Interviewer: The target is the peptidase S24/S26A/S26B/S26C domain-containing protein from a Planctomycetaceae bacterium.

Target sequence: MEGRLADGVTGPRRLRLVGDVPAGLPIEAIENTDEFDLAEQFAPDGHFLLRVRGESMIEEGIRNGDLAIVRSQPECENGGVAVVLVDGSDATLKRVYRDRRGATVTLQPANAEMQPLEVAADRVEVRGIVVGIVRLGL

Starting minibinder sequence: HPPPPRSFFTIELERDEDGDLYLVIYPAGSDDAERYKIEDDEEEEDEYTINIDGIVFIFIYEDGTFYLAIIDDDGDEFVIVIDADGNVYLYVSQ

Computed backbone of the complex, before any changes:
Amino acid sequence: MEGRLADGVTGPRRLRLVGDVPAGLPIEAIENTDEFDLAEQFAPDGHFLLRVRGESMIEEGIRNGDLAIVRSQPECENGGVAVVLVDGSDATLKRVYRDRRGATVTLQPANAEMQPLEVAADRVEVRGIVVGIVRLGL
Amino acid sequence: HPPPPRSFFTIELERDEDGDLYLVIYPAGSDDAERYKIEDDEEEEDEYTINIDGIVFIFIYEDGTFYLAIIDDDGDEFVIVIDADGNVYLYVSQ
């Protein structure tokens, strides 16, 4: 699925960085709620950008409207903040904890008003880990 | 209950009460921020190159537009452009 912007422009784009970045080309940030509605349109090139919707990670310092820089990978270190799917559902952003035997995974929101979800590890698909946040305080 | 240390960096564009613009950077695992005042009263671009945990950031401000080039630790490059109205554009290069 193509990514979405508020103005309907879709899909990530590729540009050469130094001396080749054209001014003014719009590129989509994908809209999300507390759960990301991500299709399999994550860029295969290692990183992608998502717009955060909701407050499930507020205690991590991730706020609604932030842009998350995500490294695409199928694995997450214990305690990492990751974009995950549960049973092929919409993507969500959670801290991921694996038990010692690796049989279950705890998906921990960073919000005291929200409860963690413990599920069998084979029901969880890690799509990537958050490596950076960009916040527009303008 | 303090939250666990952040495993990611945060870059914030901030405008203060006087209208001055700052680039604020929180490295991963740190609550200490680096703040860079962005000047636009000269005809030169303001350019800042910053390395956080092997990820290189090149920030350029020109004529109300912010360009943030990111070269990650795998060598992948992408550019975030933020225009004066706050619209965000993403460019990915190889």
């Amino acid at each position: 699925m193509e990514g979405r912007l508020a103005d309907g422009v879709t899909g990530p784009r590729r540009l050469r960085l130094v001396g080749d970045v054209p001014a003014g080309l719009p590129i989509e940030a994908i809209e999300n709620t507390d759960e990301f509605d991500l299709a399999e349109q994550f860029a295969p090139d290692g990183h992608f950008l998502l717009r955060v919707r909701g407050e499930s990670m507020i205690e991590e310092g991730i706020r609604n409207g932030d842009l998350a820089i995500v490294r695409s990978q199928p694995e997450c270190e214990n305690g990492g903040v990751a974009v995950v799917l549960v049973d092929g559902s919409d993507a969500t952003l959670k801290r991921v904890y694996r038990d010692r035997r690796g049989a279950t995974v705890t998906l921990q929101p960073a919000n005291a008003e929200m409860q963690p979800l413990e599920v069998a590890a084979d029901r969880v698909e890690v799509r990537g880990i958050v490596v950076g946040i960009v916040r527009l305080g303008l | 209950h303090p939250p666990p240390p952040r495993s990611f960096f945060t870059i914030e564009l901030e405008r203060d009460e006087d209208g001055d613009l700052y680039l604020v950077i929180y490295p991963a695992g740190s609550d200490d921020a680096e703040r860079y005042k962005i000047e636009d009263d000269e005809e030169e671009e303001d350019e800042y190159t910053i390395n956080i945990d092997g990820i290189v950031f090149i920030f350029i401000y020109e004529d109300g537009t912010f360009y943030l080039a990111i070269i990650d630790d795998d060598g992948d490059e992408f550019v975030i452009v933020i225009d004066a109205d706050g619209n965000v554009y993403l460019y990915v290069s190889q």

Every structure and binding outcome here is a computed prediction, not a measurement.

The first variant makes Phe9Met and Ile71Met in the binder. Phe9 rests against target Ile69, Val131 and Gly132, while Ile71 has no stable contact. What happens?

Designer: The pair is predicted to be harmless but no better, so the starting design stays. Met9 loses the ring's packing yet keeps the backbone hydrogen bonds to target Val131 and Ile133. New contacts from binder Ile11 and Ile52 may compensate.

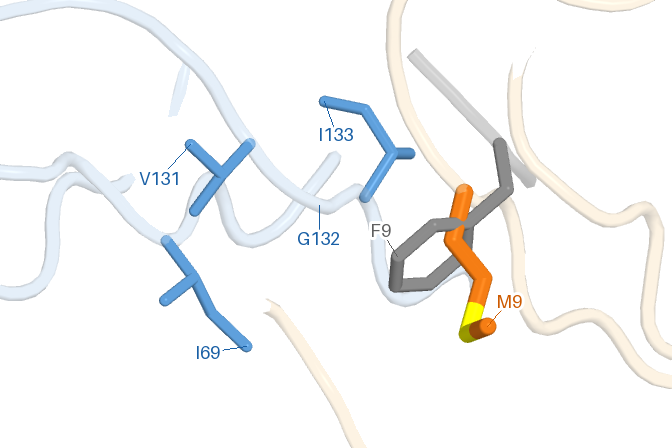
Phe9Met, with the old side chain gray, the new one orange, and target Ile69, Val131, Gly132 and Ile133 blue. These views use one predicted model apiece and draw its polar contacts as dashes; the text follows the consensus of the predictions, so the two can differ.

Interviewer: What about Tyr89Phe with Val92Asn? Tyr89 grazes target Gly24, Leu25 and Pro26, and Val92 pairs its backbone with target Arg13.

Designer: This variant is more likely to bind, by the model, and becomes the best design so far. Asn92 hydrogen-bonds to the backbone of target His47, which valine's side chain cannot do, and Phe89 brushes Leu25. As the binder shifts, its Ile80 meets target Ile69 and its Leu90 meets His47. Either substitution could be responsible.

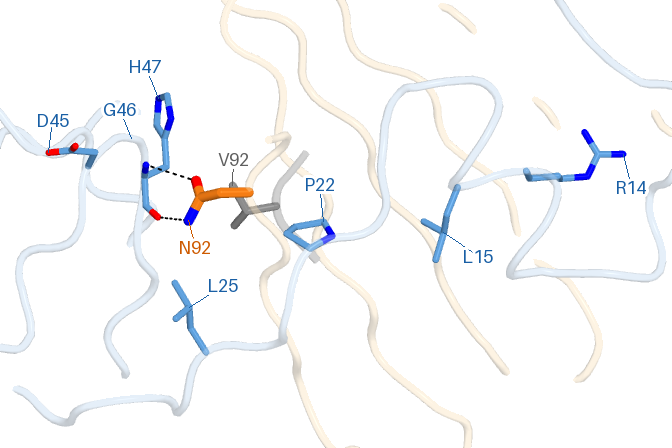
Val92Asn near target Asp45, Gly46 and His47.

Interviewer: And Glu47Asp with Asn92Phe? Binder Glu47 forms a salt bridge with target Arg14, and Asn92 has that bond to target His47.

Designer: Together they are predicted to be harmful and are dropped. The shorter Asp47 loses the bridge, and Phe92 lies against target Pro44, with no polar group to offer His47. Either lost interaction might explain the decline.

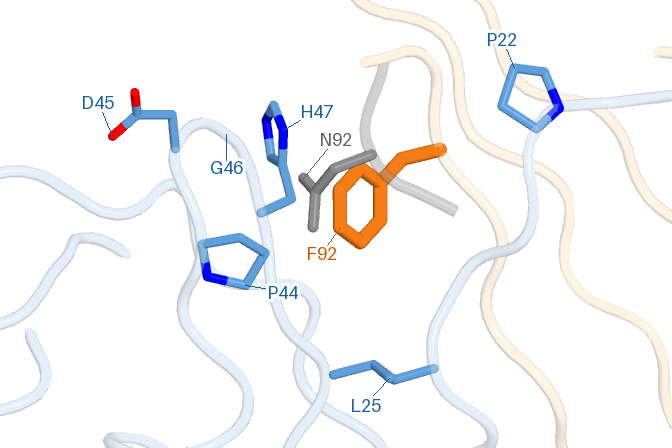
Asn92Phe near target Pro44, Gly46 and His47.

Interviewer: How do Arg15Leu and Tyr91Phe fare? Arg15 skims target Gly137 and Leu138, and Tyr91 lies along the target loop from Val21 to Gly24.

Designer: Binding is about as likely, by the model, so neither is kept. Binder Leu15 settles against target Leu138 while binder Leu13 lets go of it, perhaps an even trade. Phe91 retains only Val21 from the loop.

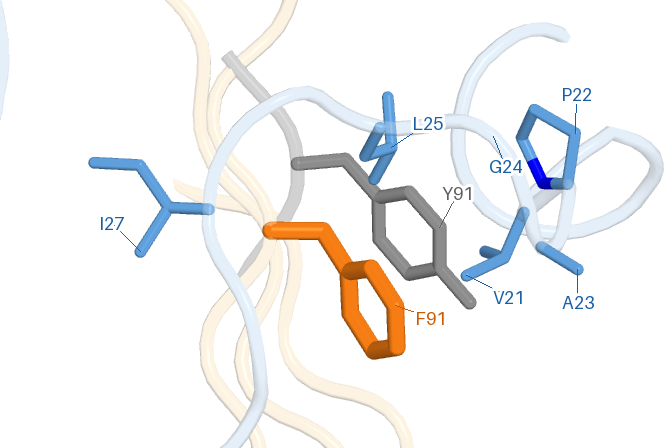
Tyr91Phe beside target Val21, Pro22, Ala23 and Gly24.

Interviewer: Take Ala69Tyr with Ser93Leu. Ala69 has no lasting contact, and Ser93 just reaches target Pro22.

Designer: That pair is predicted to be helpful and joins Phe89 and Asn92 in the best design so far. Tyr69 reaches Leu15 in a target helix, while Leu93 makes no stable contact. Covering a leucine with a ring is a plausible gain, but neither substitution is tested alone.

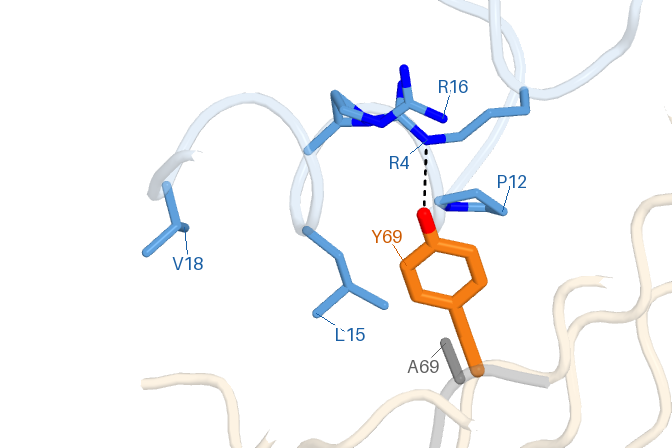
Ala69Tyr near target Pro12, Leu15 and Arg16.

Interviewer: What of Thr10Ile and Ile58Ala? Thr10 sits against target Ile133, and Ile58 has no regular partner on the target.

Designer: They are predicted to be harmless, without earning a place. Ile10 only grazes target Gly61, Ile133 and Arg135, and Ala58 brushes target Leu5. A new salt bridge from binder Glu12 to Arg135 may offset the looser packing.

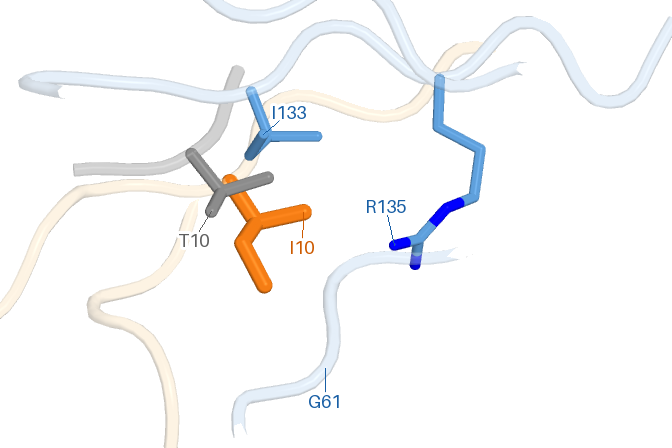
Thr10Ile with target Gly61, Ile133 and Arg135.

Interviewer: Next come Tyr69Ile and Asp72Asn. Tyr69 covers target Leu15, and Asp72 forms a salt bridge with target Arg71.

Designer: By the model, this variant is less likely to bind, so it is set aside. Ile69 loses touch with the target, and Asn72 hardly meets Arg71. Removing the negative charge facing that arginine is a likely cost, though the lost ring could contribute.

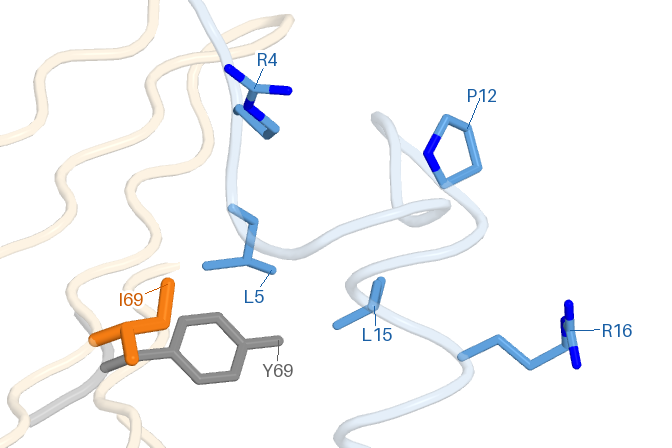
Tyr69Ile near target Pro12, Leu15 and Arg16.

Interviewer: And Asp46Asn with Tyr69Met? Asp46 has no stable contact, and Tyr69 again starts on target Leu15.

Designer: These are predicted to be harmless, and the best design so far stands. Neither new residue holds on to the target. The ring's contact therefore looks dispensable, which points toward Asp72Asn in the previous variant, although isoleucine may simply fit worse than methionine.

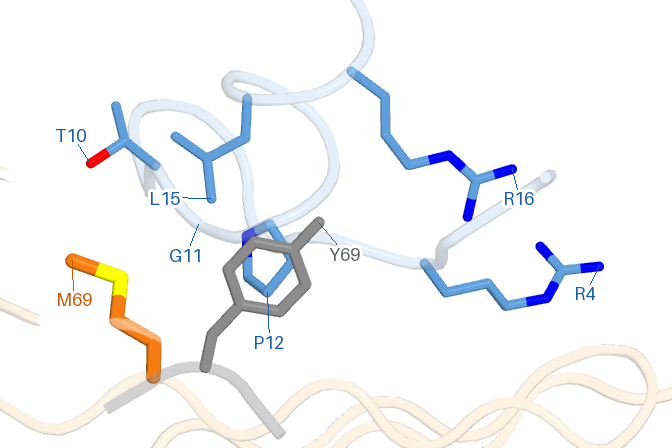
Tyr69Met near target Pro12, Leu15 and Arg16.

Interviewer: What do Ile80Leu and Phe89Tyr do? Ile80 leans on target Ile69, and Phe89 on target Gly24.

Designer: They make the design less likely to bind, by the model, and are discarded. Leu80 contacts target Leu49 instead, and Tyr89 only skims Leu25. Binder Asp72 and Asp74 lose their salt bridges to target Arg71, though Glu12 gains one to Arg135. The altered branching or added hydroxyl may nudge the binder into a poorer fit.

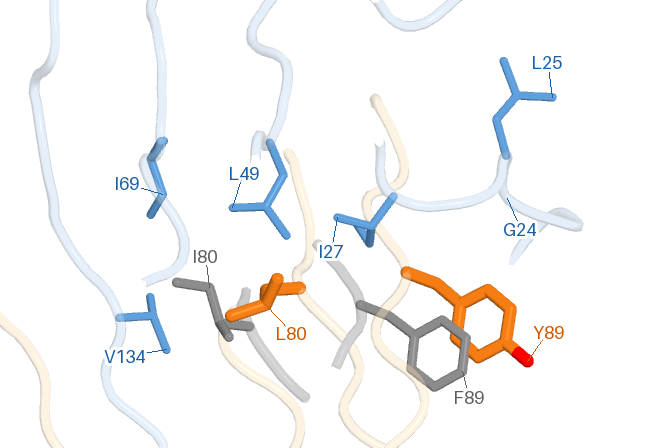
Phe89Tyr and Ile80Leu with target Gly24, Leu25, Leu49 and Ile69.

Interviewer: Consider Phe9Tyr with Ile60Phe. Phe9 covers target Ile69, Val131 and Gly132, and Ile60 touches target Pro12.

Designer: The variant is predicted to be harmless and is not carried forward. Tyr9 keeps the same packing and backbone bonds, so there seems to be room for a hydroxyl. Phe60 reaches target Leu15 as well as Pro12, without evident benefit.

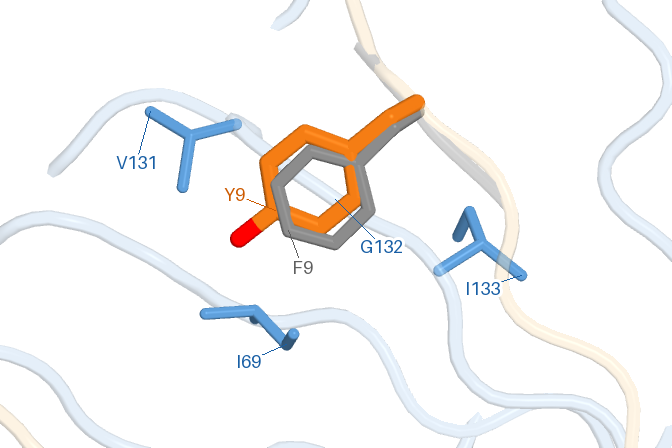
Phe9Tyr with target Ile69, Val131, Gly132 and Ile133.

Interviewer: How about Leu21Arg and Glu45Asn? Leu21 brushes target Leu138, and Glu45 brushes target Met1.

Designer: Binding is no more or less likely, by the model, so nothing changes. Arg21 still grazes Leu138, and Asn45 has no stable contact. Both positions are probably too peripheral to matter much.

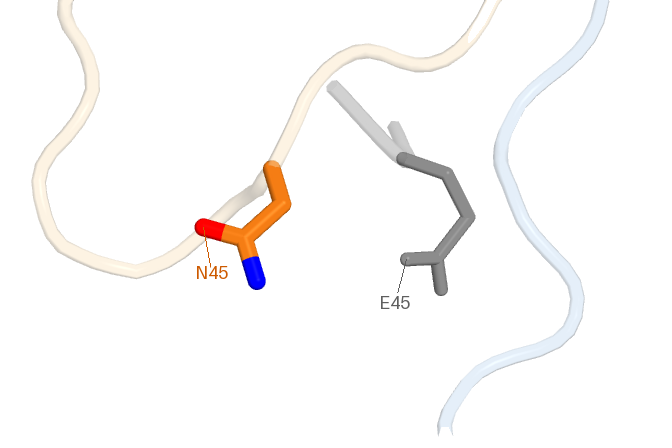
Glu45Asn, with the old binder laid onto the new pose and no target residue close enough to draw.

Interviewer: And Glu45Ser with Tyr91Phe? Glu45 skims target Met1. Tyr91 lines the target's Val21 to Gly24 loop, hydrogen-bonding to the backbone of Pro22 and Gly24.

Designer: This pair is predicted to be harmless, and is not adopted. Ser45 has no lasting contact. Phe91, lacking the hydroxyl, keeps only Val21, and binder Asp74 loses its bridge to target Arg71. Those lost interactions appear optional.

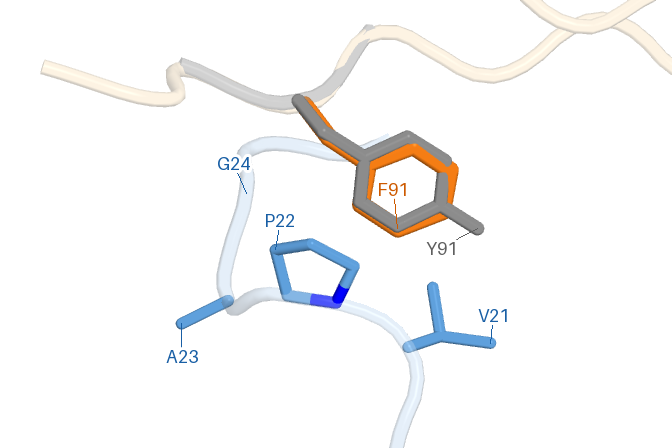
Tyr91Phe alongside target Val21, Pro22, Ala23 and Gly24.

Interviewer: Pro5Thr and Asp46Glu both fall in binder loops. Pro5 just reaches target Arg95, and Asp46 has no regular partner. What follows?

Designer: The model finds binding about equally likely, and the best design so far remains. The backbone of Thr5 hydrogen-bonds to Arg95, while Glu46 stays unengaged. A bond from a presumably mobile tail may be worth little.

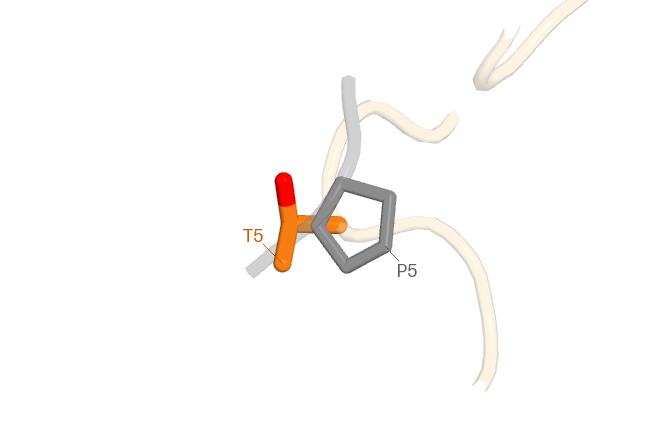
Pro5Thr, with no target residue near enough to draw.

Interviewer: What about Phe78Tyr with Leu90Ile? Phe78 rests on target His47 and Ile69, and Leu90 on target His47, Phe48 and Leu49.

Designer: The combination is predicted to be harmful and is dropped. Tyr78 hydrogen-bonds to the backbone of His47, while Ile90 moves to target Leu15, Arg16 and Leu17. The Arg71 salt bridges disappear, as does binder Ile80's contact with Ile69. The hydrophobic cluster may depend on exact side-chain shapes, and new hydrogen bonds apparently do not make up for its rearrangement.

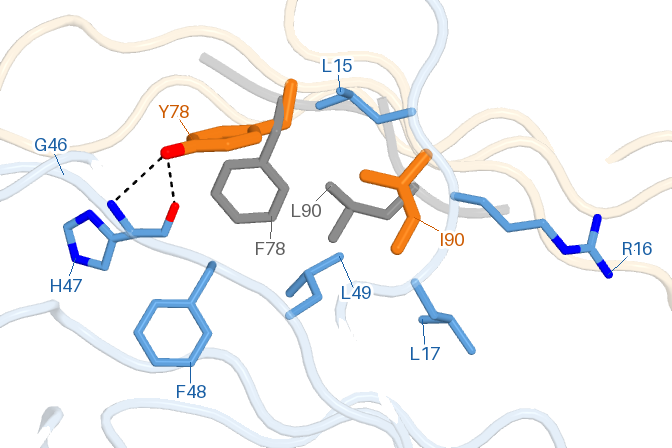
Leu90Ile and Phe78Tyr with target Leu15, Leu17, His47 and Leu49, the old binder laid onto the new pose.

Interviewer: Then Phe8Leu and Glu12Asp? Phe8 nestles among target Glu60, Ile62, Val130, Val131 and Ile133, and Glu12 lies against target Arg135.

Designer: Binding becomes less likely, by the model, so neither stays. Leu8 loses Glu60 and Ile133, and binder Phe9 loses its backbone bond to Val131, although binder Ser7 now bonds to Glu60. Since Asp12 still meets Arg135, the likelier cause is that leucine covers less of the patch than the ring does.

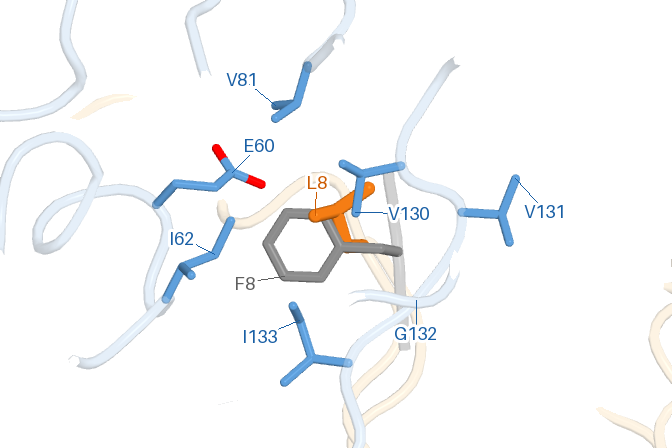
Phe8Leu among target Glu60, Ile62, Val130, Val131 and Ile133.

Interviewer: How does Ile11Leu with Val79Asp fare? Ile11 pairs its backbone with target Ile133 and Arg135, and Val79 has no stable target contact.

Designer: It is predicted to be harmful and is set aside. The binder adopts a different pose, yet Leu11 keeps those bonds and Asp79 remains unengaged, so these contacts do not explain the result. Aspartate generally suits strands poorly and might disturb the binder's own sheet.

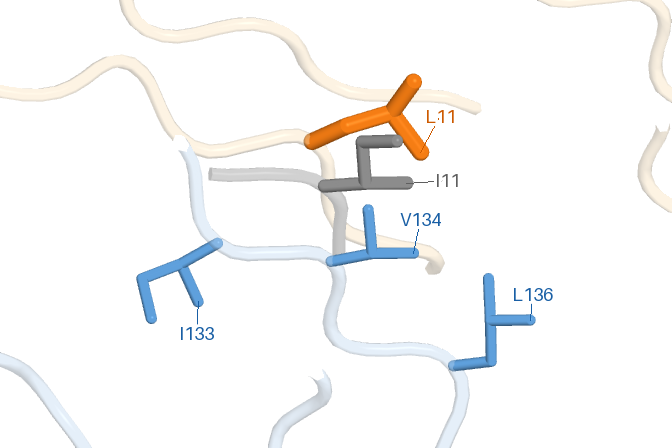
Ile11Leu with target Ile133, Val134 and Leu136, the old binder laid onto the new pose.

Interviewer: And Glu47Val with Tyr91Glu? Binder Glu47 now has no lasting contact, while Tyr91 lines and hydrogen-bonds to the target's Val21 to Gly24 loop.

Designer: They are predicted to be harmless, leaving the best design so far in place. Val47 grazes target Arg14, and Glu91 holds only Pro22. Position 91 appears not to need a ring at all.

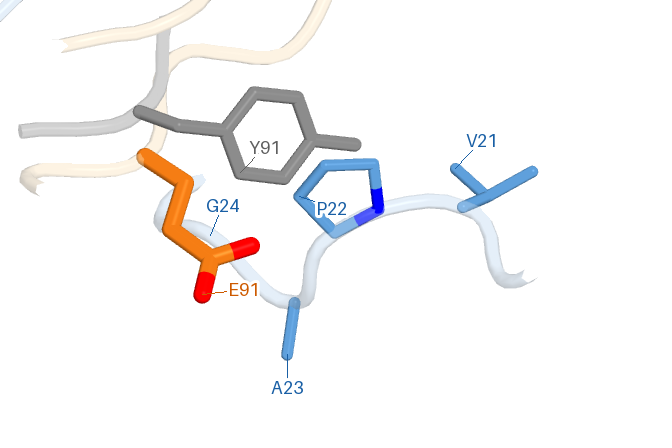
Tyr91Glu beside target Val21, Pro22, Ala23 and Gly24.

Interviewer: Which design comes out best overall?

Designer: The one carrying Ala69Tyr, Tyr89Phe, Val92Asn and Ser93Leu. By the model, it is more likely to bind than the start, and its interface is confidently predicted.

Final sequence: HPPPPRSFFTIELERDEDGDLYLVIYPAGSDDAERYKIEDDEEEEDEYTINIDGIVFIFIYEDGTFYLYIIDDDGDEFVIVIDADGNVFLYNLQ

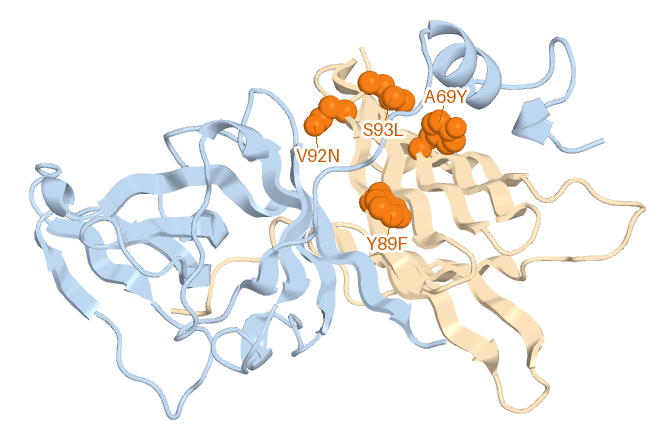
The final complex, with the target pale blue, the binder pale orange, and side chains that differ from the start as orange spheres.

Interviewer: So what does this target want from a binder?

Designer: The predictions favor a strand whose residues 9, 11 and 13 pair backbones with the target from Val131 to Gly137, preceded by a large aromatic at position 8. They favor hydrophobic Phe78, Ile80 and Leu90 over target His47, Leu49 and Ile69, supported by Ile82 on target Leu136 and Val88 on target Ile27 and Leu67. Around that core, they favor a negative charge at 72 facing target Arg71, asparagine at 92 for the His47 backbone, and phenylalanine at 89.

Binder positions 5, 21, 45, 46 and 91 look tolerant, position 9 accepts methionine or tyrosine, and methionine can replace Tyr69. The changes to avoid are shrinking Phe8, neutralizing Asp72, reshaping the hydrophobic cluster, placing a ring at 92 and putting aspartate at 79. Because the substitutions come in pairs, each single-position preference remains an inference.